Target, a dTDP-4-dehydrorhamnose 3,5-epimerase from Hyphomicrobiales: MSLDIVQLADGGADGPALVRRAPFRDGRGQFSRLFAREELAAEGLGFEIVHVNHSATIGKGTIRGFHYQKPPHGEIKLVSCIRGAVLDVAVDIRPGSPRRFRALSAELSAGNATAMLIPDGFAHGFQALTEEVELIYLHSAAYVADAADGYRFDDPAIGFDWPLQPANLSERDRNWPLTGERAR

Starting minibinder, 65 residues: MRRDDDDDDEEEARRLAAEYGYVGYSEEVDDEVALALLWWHYKNTGDPRFRELYDRMKRRYRRRR

The site combines target strands bearing Leu87, Glu107 and Ser109 with loops bearing Lys60, Gly84, Leu129 and the stretch from Phe160 to Leu164. The binder meets it with a loop and its second helix. All structures and binding effects here are model predictions, and experiments might show otherwise.

## Round 1: Y25F

The binder's loop residue Tyr25 hydrogen-bonds through its backbone to the target's Glu107. What does Y25F do?

It brings a predicted gain and is carried forward. Phe25 keeps the backbone bond, which needs no side-chain hydroxyl. The contacts do not explain why removing that group helps.

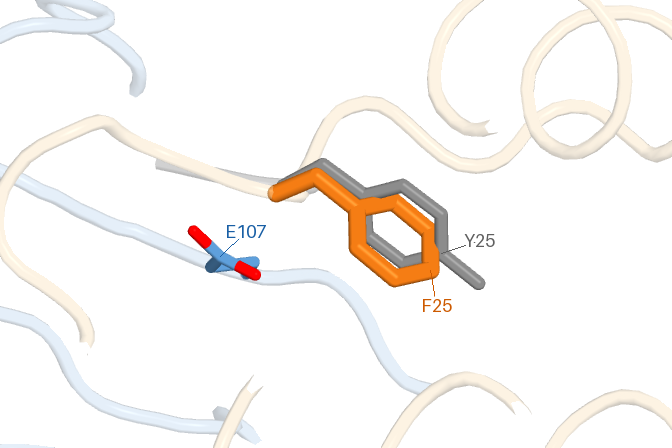
Y25F beside the target's Glu107, with the old side chain gray, the new one orange and target residues blue. Here and below, any dashes link polar atoms that lie close in one sampled model; the text follows the consensus of the predictions, so the two can differ.

## Round 2: Y22K and V33L

In the binder's loop, Tyr22 lies against the target's Ala106 and Glu107, hydrogen-bonding to the latter. Val33, in the second helix, contacts the target's Lys60, Leu129 and Leu164. How do Y22K and V33L fare together?

The predicted loss is large, and both are discarded. Lys22 bonds to the target's Ser105 backbone instead. Leu33 keeps the leucine contacts but leaves Lys60, which also loses its salt bridge to the binder's Glu32. Either the missing ring or extra bulk at 33 could be responsible.

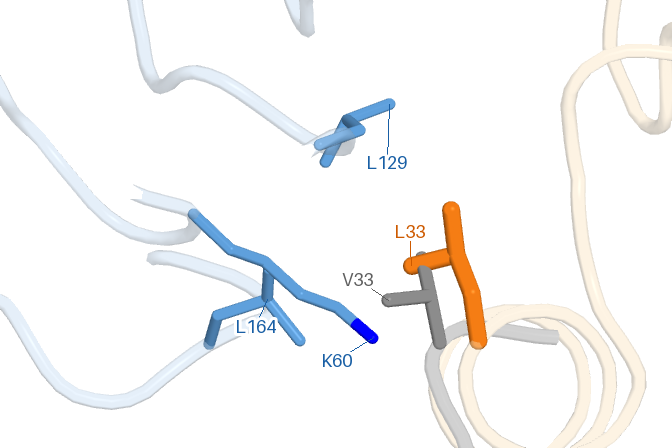
V33L with the target's Lys60, Leu129 and Leu164.

## Round 3: F25Y and W40V

The binder's Phe25 makes a backbone bond to the target's Glu107. Trp40, in the second helix, rests against the target's Leu87, Phe160, Asp161 and Pro163 and hydrogen-bonds to the Asp161 backbone. What follows from F25Y with W40V?

The pair is predicted to impair binding severely and is dropped. The binder can no longer be placed reliably. Since the starting design docked with Tyr25, suspicion falls on valine, which can neither cover tryptophan's area nor donate a side-chain hydrogen bond.

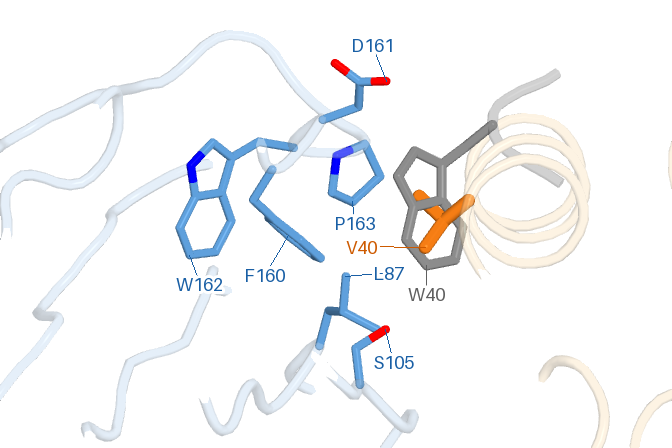
W40V with the target's Leu87, Phe160, Asp161 and Pro163.

## Round 4: E28K

The binder's loop residue Glu28 touches the target's Gly84 and hydrogen-bonds to its Gly111 backbone. What if E28K reverses the charge?

A predicted loss results, so Glu28 stays. Lys28 only grazes the target's Thr130. The binder's Glu27 moves against the target, while its Ser26 loses its bonds to the target's Glu107. Lysine cannot accept hydrogen bonds as glutamate does, which may let the loop slip.

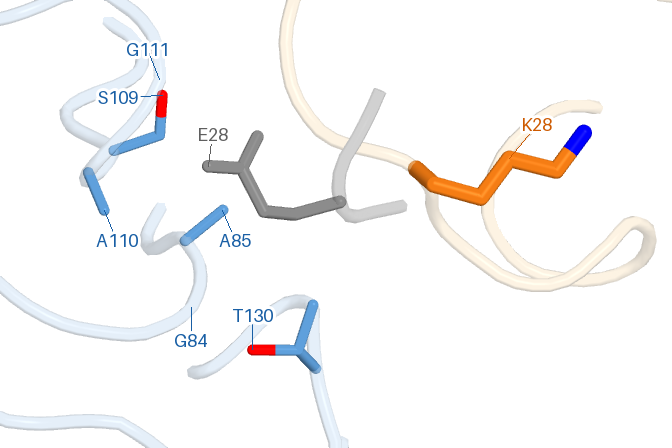
E28K with the target's Gly84, Gly111 and Thr130.

## Round 5: S26F

Ser26, in the same binder loop, hydrogen-bonds to the target's Glu107 and Ser109, using its backbone as well for Glu107. What is the effect of S26F?

It is predicted to impair binding and is set aside. Phe26 makes only faint contact with Glu107, and the binder's Phe25 loses its backbone bond there too. A bulky ring probably keeps the loop from lying close to this polar strand.

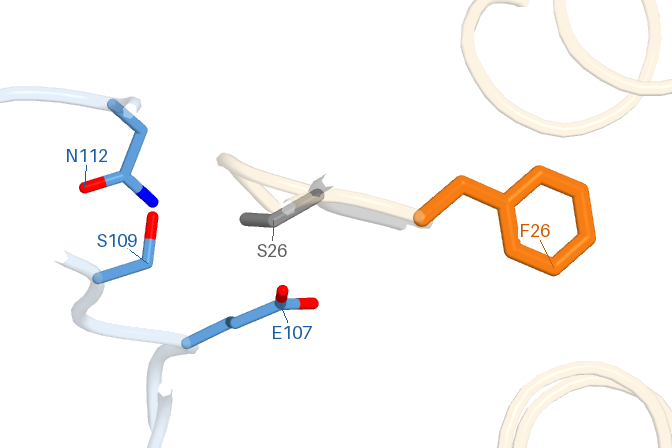
S26F with the target's Glu107, Ser109 and Asn112.

## Round 6: V29L and V33A

The binder's loop residue Val29 touches the target's Leu129, while Val33 meets the target's Lys60, Leu129 and Leu164. How does V29L combine with V33A?

Together they are predicted to improve binding, and both join Y25F in the best design so far. Leu29 stays against Leu129, while Ala33 only skims its neighbors. The binder's Val23 gains a backbone bond to the target's Asn112, Glu28 bonds to the target's Gly84 backbone, and Asp30 settles against Lys60, although Ser26 loses its side-chain bonds. Shifting bulk from helix to loop may seat the binder better, but neither change is tested alone.

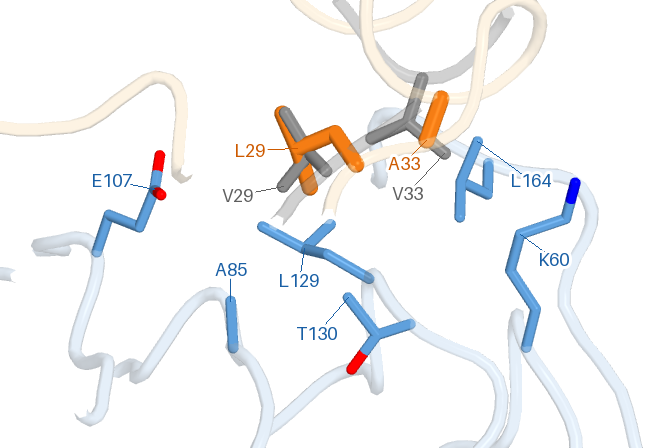
V29L and V33A with the target's Lys60, Leu129 and Leu164.

## Round 7: D30Q and A36L

The binder's loop residue Asp30 forms a salt bridge with the target's Lys60. Ala36, in the second helix, brushes the target's Pro163 and Leu164. What happens with D30Q and A36L?

They cause a large predicted loss and are rejected. No dependable bound arrangement emerges. Glutamine lacks the charge for a salt bridge, and leucine may crowd the target's loop, but their effects cannot be separated.

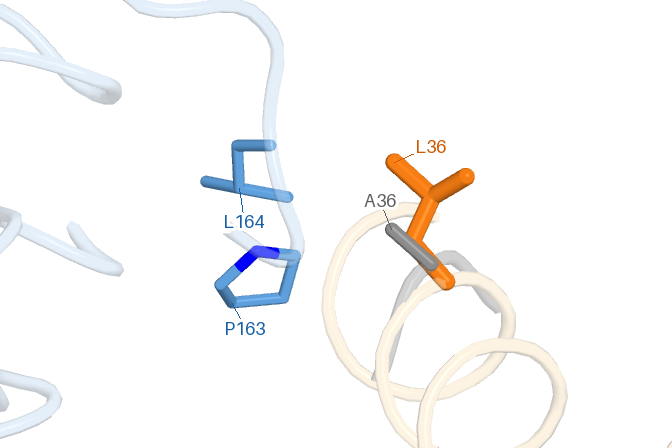
A36L with the target's Pro163 and Leu164.

## Round 8: W40F

The binder's Trp40 now lies against the target's Leu87, Asp161 and Pro163, still bonding to the Asp161 backbone. How does W40F compare?

It gives a predicted loss, so tryptophan remains. Phe40 touches the same residues plus the target's Phe160, but has no ring NH to donate a hydrogen bond. The binder's Glu28 also switches from the target's Gly84 to Gly111. The missing bond at 40 and the smaller ring are likely causes.

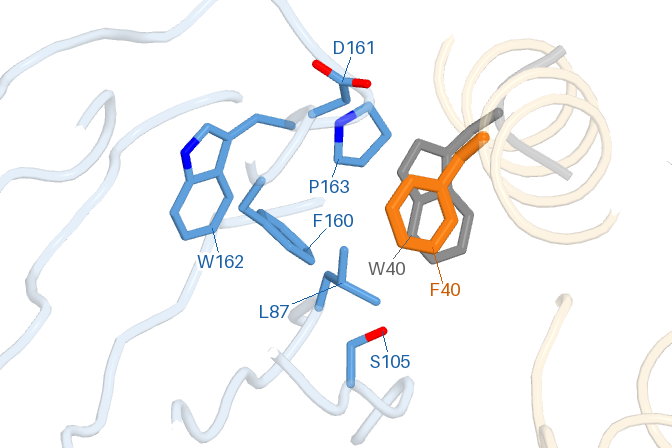
W40F with the target's Leu87, Phe160, Asp161 and Pro163.

## Round 9: D5E and W40F

Asp5, in the binder's first helix, has no lasting target contact, whereas Trp40 touches and bonds to the target's Asp161. What comes of D5E with W40F?

Binding is predicted to suffer, and neither is kept. Glu5 stays clear of the target, and Phe40 loses hold of Asp161. W40F probably accounts for the result, given its effect alone.

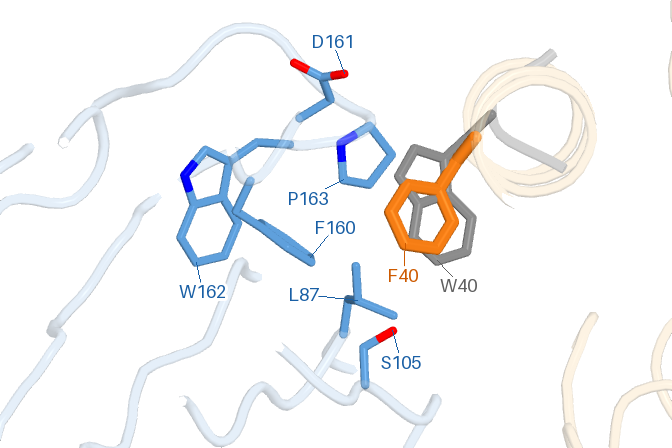
W40F with the target's Leu87, Phe160 and Pro163.

## Round 10: V23I and W40F

The binder's loop residue Val23 rests against the target's Arg20 and makes a backbone bond to its Asn112. What if V23I accompanies W40F, at the position bonded to the target's Asp161?

The outcome is a predicted loss, and both are dropped. Ile23 touches Arg20 and Asn112 but lacks the backbone bond. Phe40 lacks the Asp161 bond, and W40F alone could explain the decline.

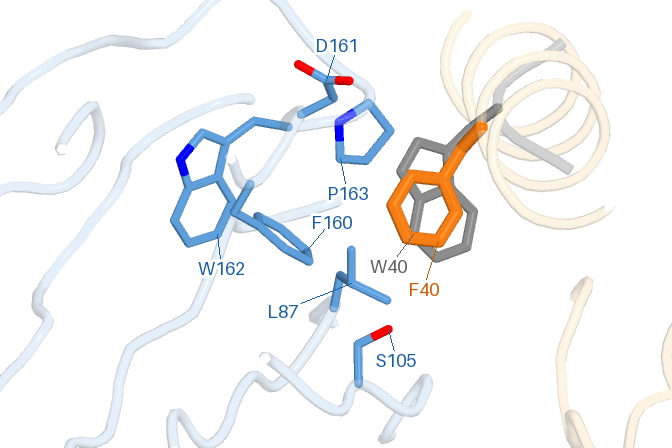
W40F with the target's Leu87, Asp161 and Pro163.

## Round 11: E28S and W40F

The binder's Glu28 and Trp40 bond to the target backbone at Gly84 and Asp161, respectively. Where do E28S and W40F lead?

They are predicted to impair binding sharply and are discarded. Ser28 makes only glancing contacts, Phe40 leaves Asp161, and the binder's Tyr22 comes away from the target's Glu107. The loss exceeds that of W40F alone, suggesting that serine is too short to stand in for glutamate.

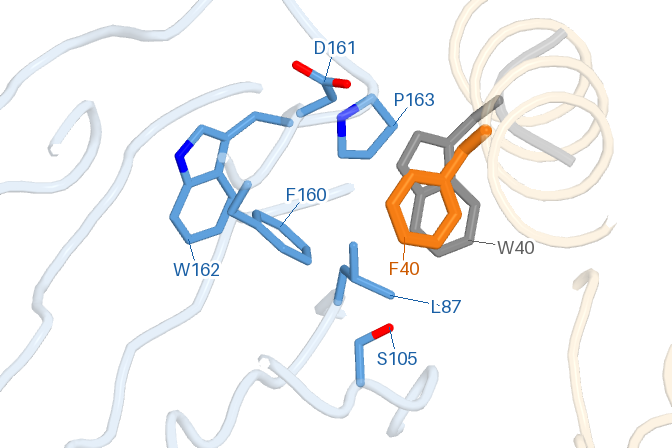
W40F with the target's Phe160, Asp161 and Pro163.

## Round 12: V23I and R62K

The binder's Val23 contacts the target's Arg20 and Asn112, while Arg62, in its third helix, has no persistent target contact. What do V23I and R62K do?

These conservative changes yield a predicted loss and are not kept. Ile23 preserves valine's interactions and Lys62 stays off the target, so the contacts offer no explanation.

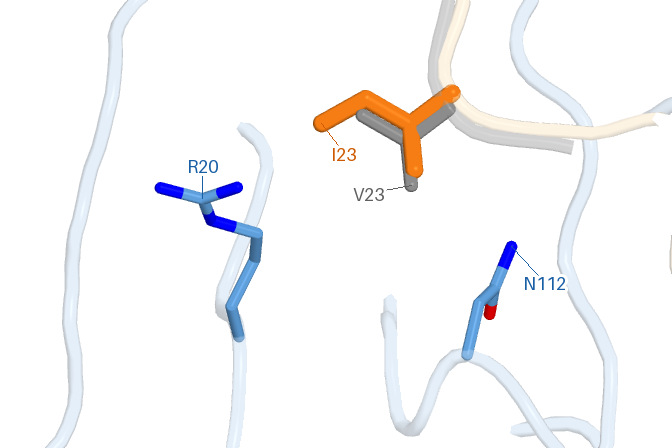
V23I with the target's Arg20 and Asn112.

## Round 13: Y20H

Tyr20, in the binder's first helix, makes no sustained target contact. How does Y20H affect the design?

It is predicted to impair binding, so tyrosine stays. His20 also remains off the target, yet the binder's Val23 and Glu28 lose their bonds to the target's Asn112 and Gly84, even as Ser26 regains its side-chain bonds. Tyr20 may help position the loop from within the binder.

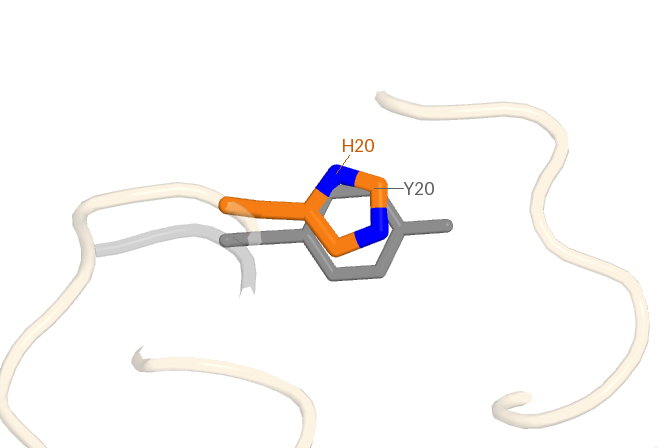
Y20H, with no target residue near enough to draw.

## Round 14: A36G and W40F

The binder's Ala36 lightly touches the target's Pro163 and Leu164, a helical turn from Trp40 and its bond to the target's Asp161. What does A36G with W40F produce?

A predicted loss follows, and both are set aside. Gly36 just reaches Pro163, and Phe40 touches Asp161 without bonding to it. The result resembles W40F alone, leaving glycine's contribution unclear.

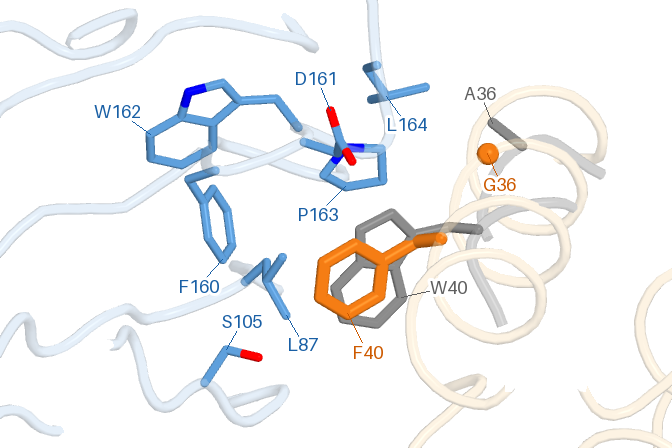
A36G and W40F with the target's Asp161, Pro163 and Leu164.

## Round 15: V23I and A36G

The binder's Val23 meets the target's Arg20 and Asn112, and Ala36 skims the target's Pro163 and Leu164. How do V23I and A36G fare?

Predicted binding is essentially unchanged, and the pair is not adopted. Both positions keep their contacts, while the binder's Ala33 and Trp40 settle against the target's Leu164 and Phe160, respectively. The changes may each be tolerated, or may offset one another.

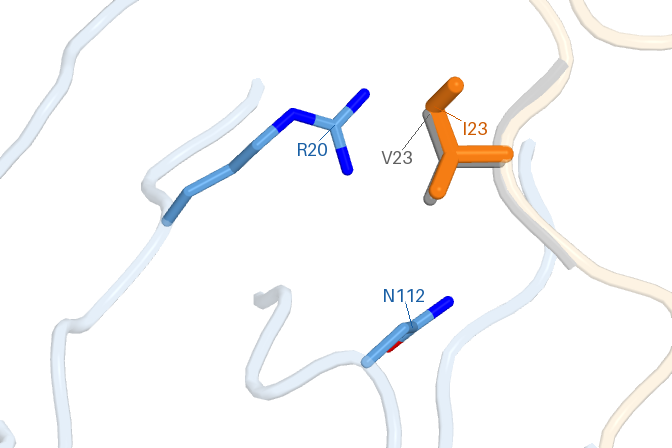
V23I with the target's Arg20 and Asn112.

## What the predictions favor

The overall best design carries Y25F, V29L and V33A. It shows a large predicted gain over the start, with a confidently modelled interface.

Final sequence: MRRDDDDDDEEEARRLAAEYGYVGFSEELDDEAALALLWWHYKNTGDPRFRELYDRMKRRYRRRR

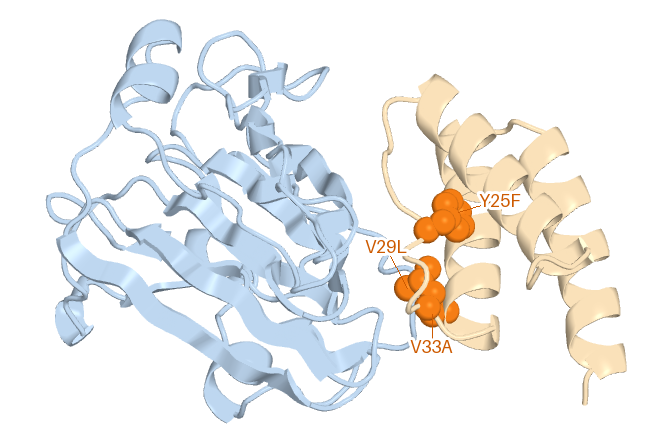
The final complex, with the target pale blue, the binder pale orange and side chains that differ from the start as orange spheres.

The predictions favor a binder loop that lies close along the target's Glu107 strand, with backbone bonds from Phe25 and a small residue such as Ser26. In that loop, Tyr22 also bonds to Glu107, Val23 meets the target's Arg20 and Asn112, and Glu28 offers a long acidic side chain to the target's Gly84 backbone. The binder's Tyr20 appears to give indirect support.

In and near the second helix, they favor tryptophan at 40, which both covers the target's Leu87 and Pro163 and bonds to its Asp161 backbone. Leucine at 29, against the target's Leu129, does well when paired with alanine at 33, and the binder's Leu37 adds nonpolar contact with Pro163. Charges are complementary, with the binder's Asp30 and Glu32 facing the target's Lys60 and its Lys43 facing Asp161.

The predictions argue against a smaller residue at 40, phenylalanine at 26, lysine or serine at 28, and histidine at 20. Removing the ring at 22 or the charge at 30, or adding bulk at 33 or 36, also looks risky, though these changes are only tested in pairs.